# A nanobody against the helical face of a Coat F domain

A lone tryptophan marked one edge of the site on this target, a Coat F domain protein from Lactobacillaceae. Beyond it lay a helical surface where hydrophobic side chains were interspersed with asparagines and charged residues. The binder was a 125-residue nanobody.

Target sequence: MQNKELNKFNKMIGDKAIIIGNLSDQYSKASTPEELMWCAIQMQNHANALRVITERLGTDTKEVYGG

Starting nanobody: EVQLVESGGGVVQPGRSLRLSCAASGFTLSDYEMHWVRQAPGKGLEWIGNIDEFGFIFYNPSLKSLVTISRDDSTNTLYLQMNSLRAEDTAIYYCARLSLGERGAGLRLEIEISWGKGTLVTVSS

This is the structural model for those sequences.
Amino acid sequence: MQNKELNKFNKMIGDKAIIIGNLSDQYSKASTPEELMWCAIQMQNHANALRVITERLGTDTKEVYGG
Amino acid sequence: EVQLVESGGGVVQPGRSLRLSCAASGFTLSDYEMHWVRQAPGKGLEWIGNIDEFGFIFYNPSLKSLVTISRDDSTNTLYLQMNSLRAEDTAIYYCARLSLGERGAGLRLEIEISWGKGTLVTVSS
Repeated sequence: MQNKELNKFNKMIGDKAIIIGNLSDQYSKASTPEELMWCAIQMQNHANALRVITERLGTDTKEVYGG
Repeated sequence: EVQLVESGGGVVQPGRSLRLSCAASGFTLSDYEMHWVRQAPGKGLEWIGNIDEFGFIFYNPSLKSLVTISRDDSTNTLYLQMNSLRAEDTAIYYCARLSLGERGAGLRLEIEISWGKGTLVTVSS
């Protein structure tokens, strides 16, 4: 994996982490069942996206560095 | 300037299919998380699903078998395909862009949502 691609993945990981943090704050302040459900679903979805991104990054890094 | 314009709504018979479009301007659609949300009369907002900048697609589990989200990068347009429409699918349908905006009071970047104008879908016999 080239340095540009690694930087792109790192930015995406960072952005999703910031979004999850925002959703956690919104969840703690939520006043309706709909708002609670939105926050929970979105946190789960962003965590799933992170899992897939980091899994692919781990595989690509192993191929580049012989790991 | 960010603009989102939904279209394709109207009156449709139960059991039919309908495809909604969301034309985006002022930004490249594939660089952002894009969402479909609906609001039935007298009800709150219901999230339908999203496609993110990596191409990952997630759906509301309650709607997963009935909807498909897609994106055409050449026309900068987001789509929502809805199948087997029911009276309870009557709603205003919105597309929305989720991004990270300016720092809040705690200096952390905060979620910013840009909404389209909406398109009305009425499922009626």

All structures and binding effects described here were predicted by computation, with none measured in a laboratory. Numbering is sequential along each chain and follows no antibody scheme.

At the start, the binder's framework Trp47 lay against that tryptophan, target Trp38. CDR1 reached target Lys16 and His46, CDR2 spanned the helices carrying target Met12 and Ala49, and CDR3 covered target Ile19 and Asn22. A script chose the replacements, making each candidate from the running best.

## The rim of the interface

The first candidate changed binder glycine 104 to arginine and leucine 107 to arginine, at CDR3 positions without steady target contact. The predicted call was essentially no change in binding, and the starting design remained the running best. Neither arginine found a partner, although binder Arg108 settled against target Asn22.

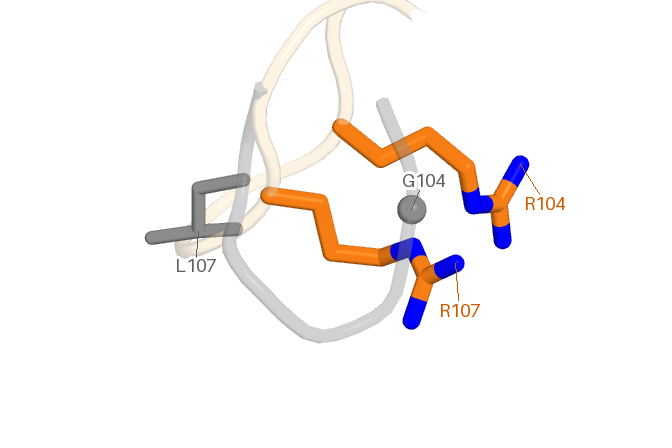
Glycine 104 to arginine and leucine 107 to arginine, with old side chains gray, new ones orange, and no target residue (otherwise blue) near enough to draw. Throughout, dashed lines are the polar contacts of just the one model drawn; some don't hold up in repeat predictions, and the text doesn't count them.

Next came serine 30 to aspartate and phenylalanine 54 to isoleucine. The serine had no lasting contact, while the phenylalanine lay against target Phe9, Met12 and Ile53. The modelled effect was favorable for binding, and both were carried forward. Asp30 grazed target Lys8, and Ile54 kept target Phe9 and Met12, while binder Asp52 lost its salt bridge to target Lys16. Either an acid near the lysine or a smaller hydrophobe may have helped.

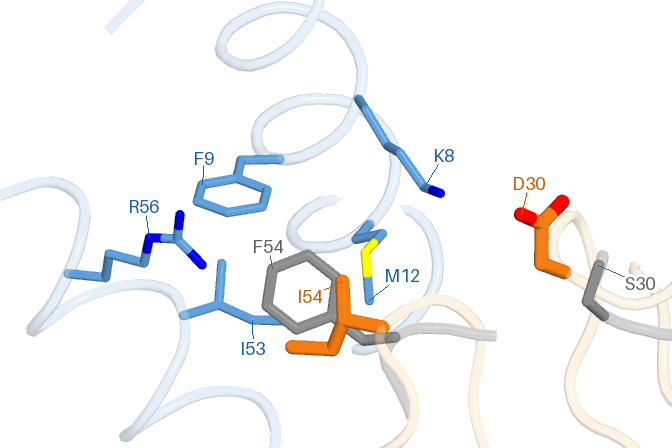
Phenylalanine 54 to isoleucine and serine 30 to aspartate, beside target Lys8, Phe9, Met12, Ile53 and Arg56.

Glutamate 102 to leucine and isoleucine 113 to phenylalanine altered CDR3 residues with no steady hold on the target. The computed verdict was improved binding, and both joined the running best. Neither new side chain engaged the target, so the contacts did not explain the gain.

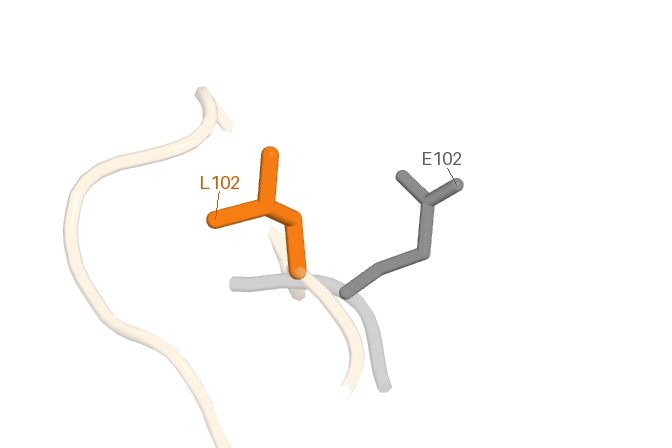
Glutamate 102 to leucine, with no target residue close enough to draw.

## CDR1 and CDR2, from target Lys16 to Asn48

Glutamate 53 to tryptophan was paired with glutamate 110 to leucine. Binder Glu53 had a salt bridge to target Lys16, a backbone hydrogen bond to Lys8 and packing against Met12, while binder Glu110 only brushed target Asn22. For binding the target, the pair was predicted to be strongly detrimental, and it was dropped. Trp53 lay on target Lys8 and Met12 without either polar link. That loss was the likely cost, even though binder Asp52 regained its bridge to the lysine.

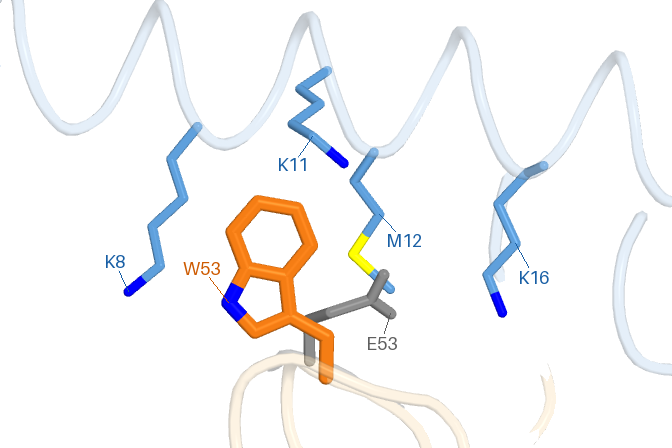
Glutamate 53 to tryptophan, beside target Lys8, Lys11, Met12 and Lys16.

Another candidate combined aspartate 52 to asparagine with phenylalanine 58 to tyrosine. The aspartate had skimmed target Met12, Lys16 and Ala49, and the ring had rested on target Asn45 and Asn48. The prediction called for reduced binding, so neither was kept. Asn52 hydrogen-bonded to target Asn45 and Tyr58 to target Asn48, but binder Glu53 lost its backbone bond and binder Glu33 its packing against target His46. The new bonds perhaps came at their neighbors' expense.

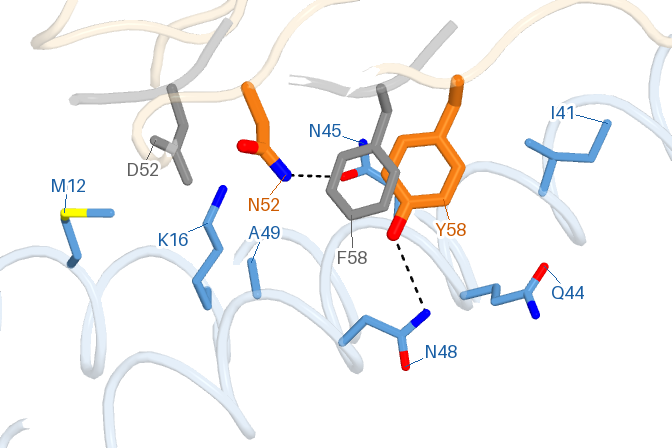
Phenylalanine 58 to tyrosine and aspartate 52 to asparagine, with target residues including Lys16, Ile41, Asn45 and Asn48.

Phenylalanine 58 to tyrosine returned alongside glutamate 33 to aspartate. Binder Glu33 had bridged to target Lys16 while both packing against and hydrogen-bonding to target His46. The expected effect was unfavorable for binding, and the running best stood. Tyr58 again bonded to target Asn48, but Asp33 kept only the histidine hydrogen bond. Being a methylene shorter, it probably could not reach both partners.

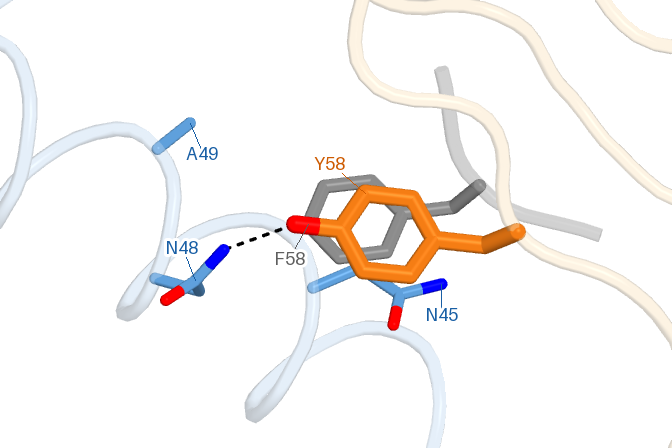
Phenylalanine 58 to tyrosine, beside target Asn45, Asn48 and Ala49.

Phenylalanine 56 to tryptophan came with phenylalanine 58 to glycine. The first ring had covered target Ala49 and Val52, the second target Asn45 and Asn48. The predicted verdict was roughly unchanged binding, and the pair was not adopted. Trp56 spread across both patches, while binder Trp47 and Asn50 picked up target Asn45, plausibly making up for the missing ring.

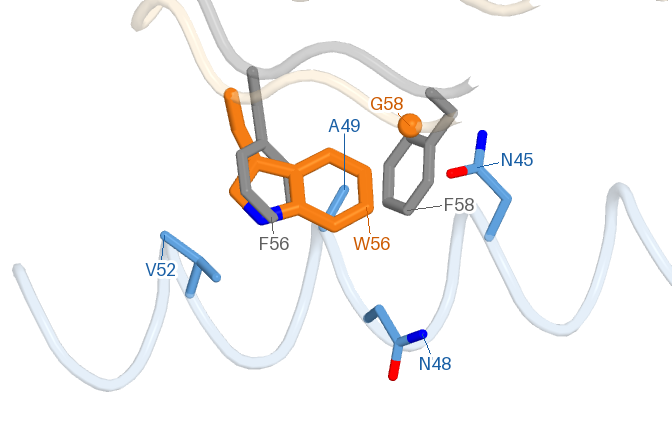
Phenylalanine 56 to tryptophan and phenylalanine 58 to glycine, over target Asn45, Asn48, Ala49 and Val52.

## The hydrophobic patches at target Ile19 and Met12

Leucine 98 to aspartate, made alone, replaced a CDR3 side chain that sat against target Ile19. As far as binding went, it was computed to be severely detrimental and was discarded. The nanobody could no longer be placed with confidence. A carboxylate beside an isoleucine would presumably give up water without gaining a polar partner.

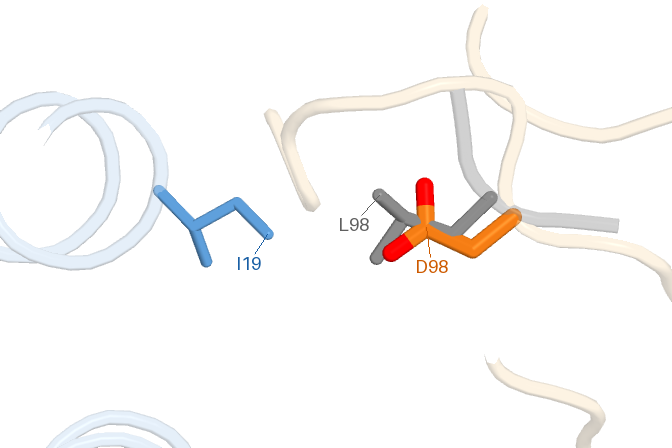
Leucine 98 to aspartate, beside target Ile19.

Leucine 98 to asparagine was then combined with isoleucine 111 to valine. Binder Ile111 had shared target Ile19 with the leucine, touched target Asn22 and Leu23, and made a backbone hydrogen bond to that asparagine. The predicted call was much weaker binding, and both were rejected. Again no reliable pose emerged. Even a neutral polar group may suit position 98 poorly, though the valine could have shared the blame.

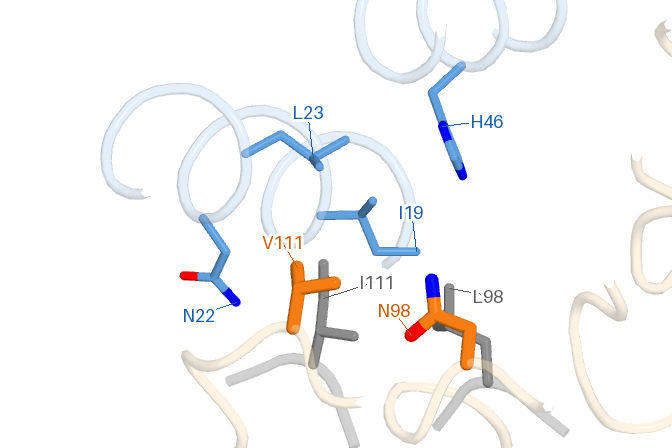
Isoleucine 111 to valine and leucine 98 to asparagine, beside target Ile19, Asn22, Leu23 and His46.

The following candidate joined isoleucine 111 to valine with aspartate 52 to glutamate, lengthening the acid that had only grazed target Lys16. The modelled effect was highly unfavorable for binding, and neither was retained. Glu52 formed a salt bridge with that lysine, but Val111 lost target Leu23, the pose shifted, and the backbone bonds to target Lys8 disappeared. Either replacement might have unseated the nanobody.

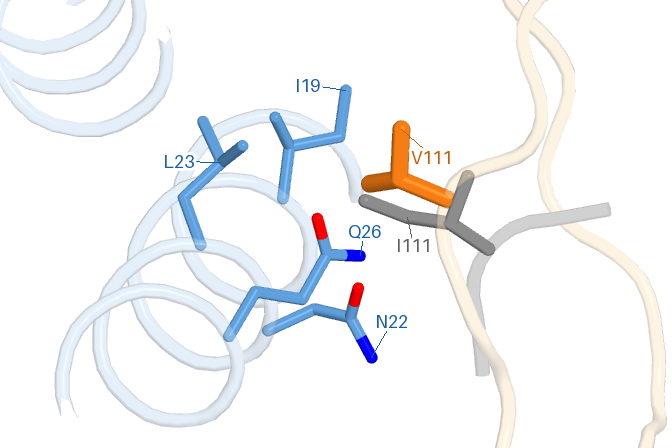
Isoleucine 111 to valine, beside target Ile19, Asn22, Leu23 and Gln26.

In CDR2, isoleucine 54 to proline accompanied phenylalanine 58 to isoleucine. The former position had covered target Phe9 and Met12, the latter target Asn45 and Asn48. The computed verdict was sharply reduced binding, leaving the running best in place. There was no trustworthy pose to inspect. Proline may have distorted the loop, and this time no larger neighbor stood in for the lost ring.

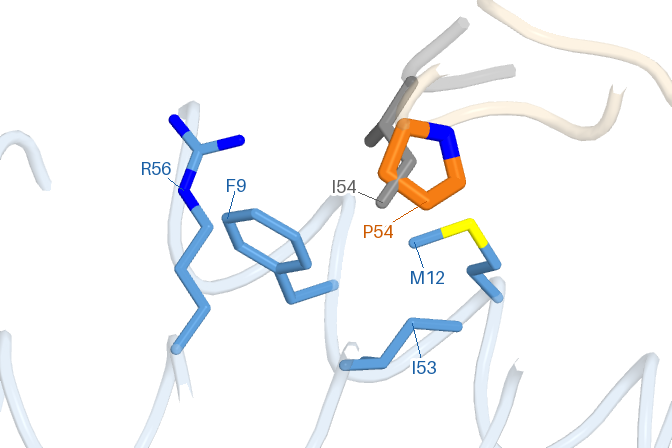
Isoleucine 54 to proline, beside target Phe9, Met12, Ile53 and Arg56.

## The polar contacts at target Lys16 and Asn22

Glutamate 33 to threonine, at the partner of target Lys16 and His46, was tried with leucine 109 to tyrosine. The leucine had leaned on target Ile18, with a backbone bond to target Asn22. For binding the target, the combination was predicted to be detrimental and was set aside. Tyr109 preserved both contacts, whereas Thr33 traded the salt bridge for a hydrogen bond and lost its bond to the histidine. The missing carboxylate seemed the likelier cause.

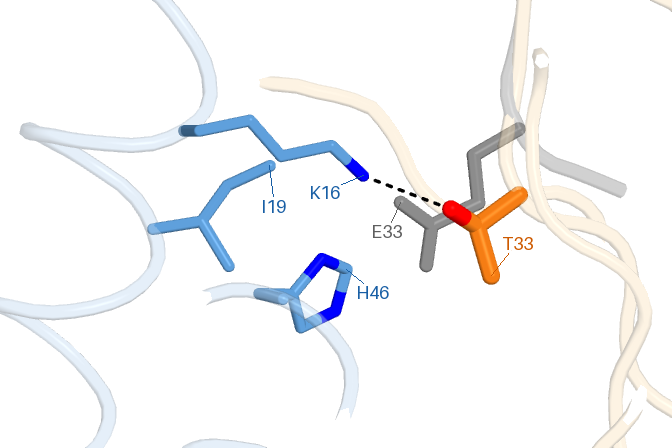
Glutamate 33 to threonine, beside target Lys16, Ile19 and His46.

Aspartate 30 to glutamine and glutamate 53 to aspartate changed the residues that by now both made backbone bonds to target Lys8. The prediction was for weaker binding, and the pair was dropped. Gln30 had no steady contact, and Asp53 kept the bridge to target Lys16 but let go of target Lys8 and Met12. Charge alone was apparently not enough at this corner.

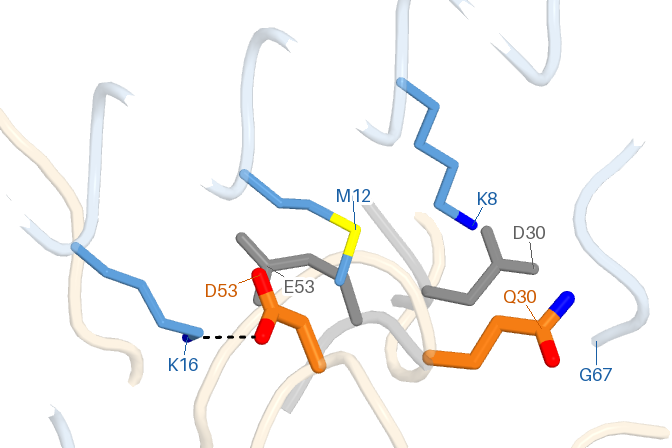
Glutamate 53 to aspartate and aspartate 30 to glutamine, beside target Lys8, Met12, Lys16 and Gly67.

Aspartate 52 to glycine, with isoleucine 111 to valine, removed a lightly engaged side chain and shortened the one that reached target Leu23. The expected effect was very unfavorable for binding, and neither was kept. The complex was too uncertain for its contacts to be read. Every candidate with binder Val111 had fared badly, but each carried a second replacement, and here glycine could have loosened CDR2.

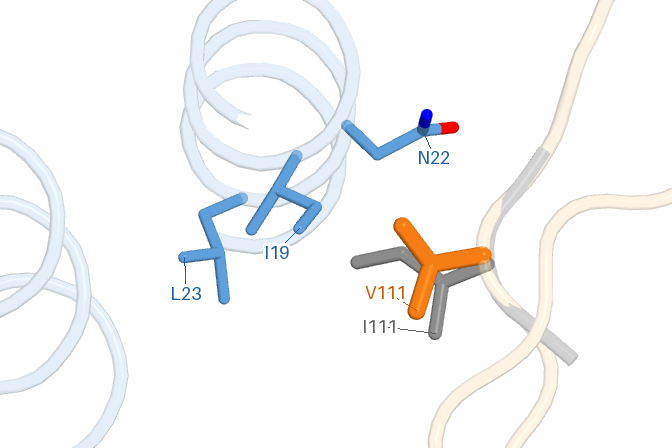
Isoleucine 111 to valine, beside target Ile19, Asn22 and Leu23.

Glutamate 33 to alanine and leucine 109 to lysine revisited the contacts with target Lys16 and His46, and with target Ile18 and Asn22. The predicted verdict was greatly reduced binding, so the running best held. Ala33 scarcely reached the histidine and made no salt bridge, while Lys109 stayed on the isoleucine but lost its backbone bond. Losing polar anchors in separate loops probably compounded the damage.

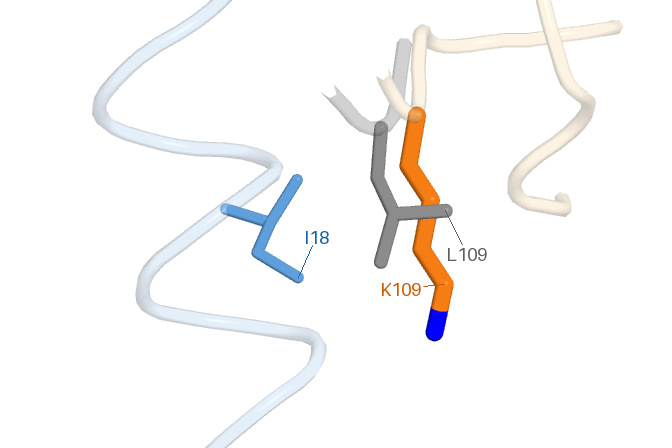
Leucine 109 to lysine, beside target Ile18.

## CDR2 along the helix of target Asn45 and Val52

Phenylalanine 58 to tyrosine, at the ring over target Asn45 and Asn48, was now paired with glycine 104 to proline, at a position without steady contact. As far as binding went, the pair was modelled as beneficial and entered the running best. Tyr58 hydrogen-bonded to target Asn48, while Pro104 made no lasting contact but may have stiffened CDR3. Neither could be credited alone, though the result suggested that the tyrosine's earlier companions had caused those setbacks.

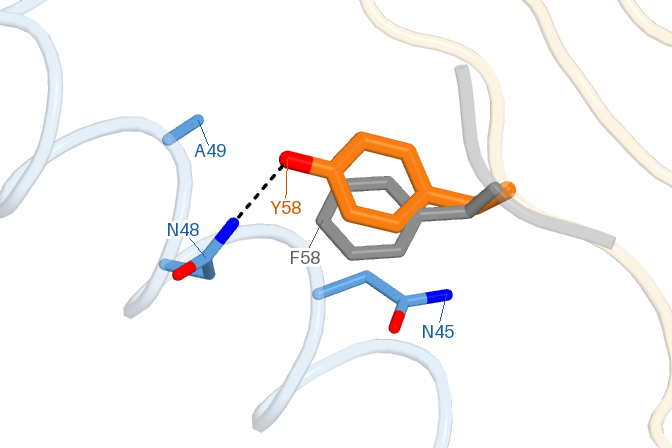
Phenylalanine 58 to tyrosine, over target Asn45, Asn48 and Ala49.

Phenylalanine 56 to leucine was made alone, at a ring that by then touched only target Val52. The predicted call was enhanced binding, and the leucine was carried forward. It reached target Ala49 as well as Val52, and binder Tyr58 gained a hydrogen bond to the backbone of target Asn45. Leucine probably fitted better beside the tyrosine, letting both settle onto the helix.

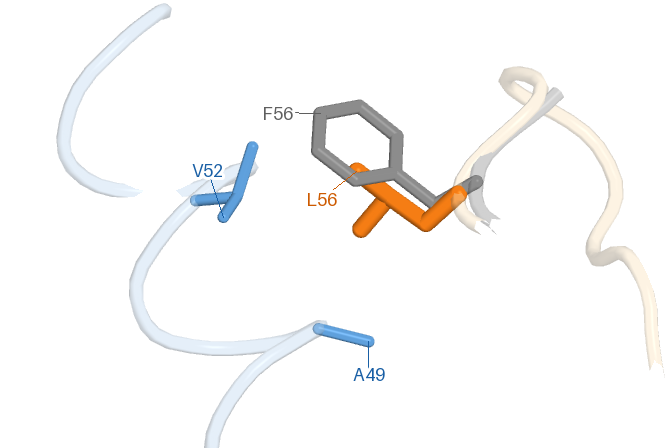
Phenylalanine 56 to leucine, beside target Ala49 and Val52.

Isoleucine 57 to threonine changed the intervening binder residue, which had no steady target contact. The computed effect was about neutral for binding, and the isoleucine stayed. Threonine found no partner either, consistent with a side chain pointing away from the interface.

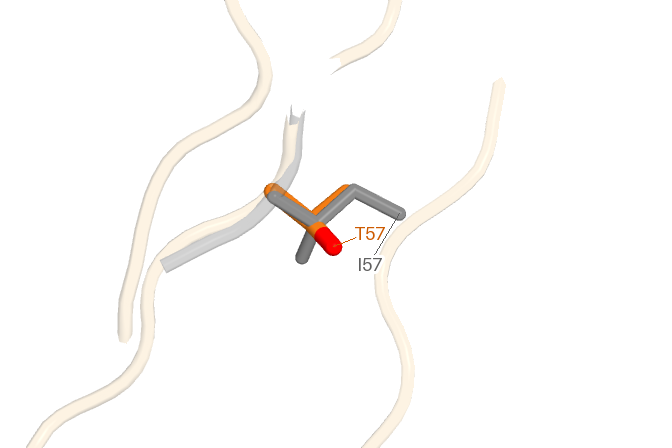
Isoleucine 57 to threonine, with no target residue close enough to draw.

## CDR3 beside target Ile18

Leucine 100 to phenylalanine enlarged a side chain lying on target Asp15, Ile18 and Ile19. For binding the target, it was predicted to be detrimental, and the leucine was retained. The ring touched the same residues, but binder Ile111 lost target Leu23 and binder Tyr58 lost its bond to the target backbone. The extra bulk may have nudged the nanobody out of its seat.

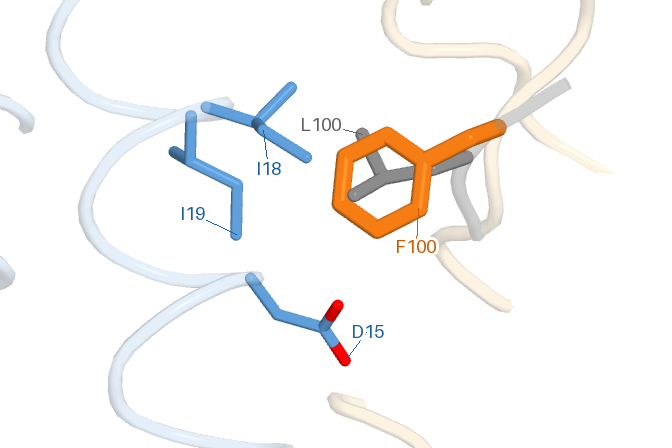
Leucine 100 to phenylalanine, beside target Asp15, Ile18 and Ile19.

## The whole interface

The overall best design carried Asp30, Ile54, Leu56, Tyr58, Leu102, Pro104 and Phe113 as its replacements. It was predicted to bind far better than the start, with a confidently modelled interface.

Final nanobody: EVQLVESGGGVVQPGRSLRLSCAASGFTLDDYEMHWVRQAPGKGLEWIGNIDEIGLIYYNPSLKSLVTISRDDSTNTLYLQMNSLRAEDTAIYYCARLSLGLRPAGLRLEIEFSWGKGTLVTVSS

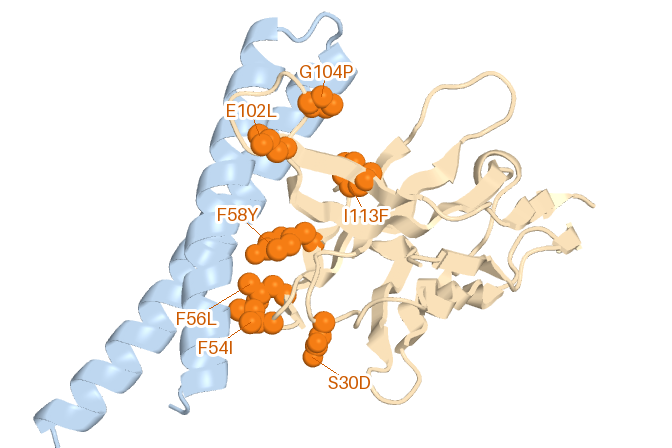
The final complex, with the target pale blue, the binder pale orange, and side chains that differ from the start as orange spheres.

The predictions favored medium-sized aliphatic side chains on the target's hydrophobic patches: binder Leu98, Leu100 and Ile111 around target Ile19, binder Ile54 on target Phe9 and Met12, and binder Leu56 on target Ala49 and Val52. Single replacements supported this directly at positions 56, 98 and 100. Aromatic rings had their place at binder Trp47, never varied, against target Trp38, and at binder Tyr58, which both packed and hydrogen-bonded at target Asn45 and Asn48.

For polar contacts, the predictions favored full-length glutamates at binder positions 33 and 53, each reaching target Lys16 while holding other partners, along with intact backbone bonds to target Lys8 and Asn22. They argued against charge at binder position 98 and a bulkier ring at 100. Less certainly, because those replacements came in pairs, they also argued against shortening either glutamate, trimming binder Ile111, altering binder Asp52 or putting proline at 54. A new salt bridge or hydrogen bond did not ensure better predicted binding when the surrounding contacts gave way.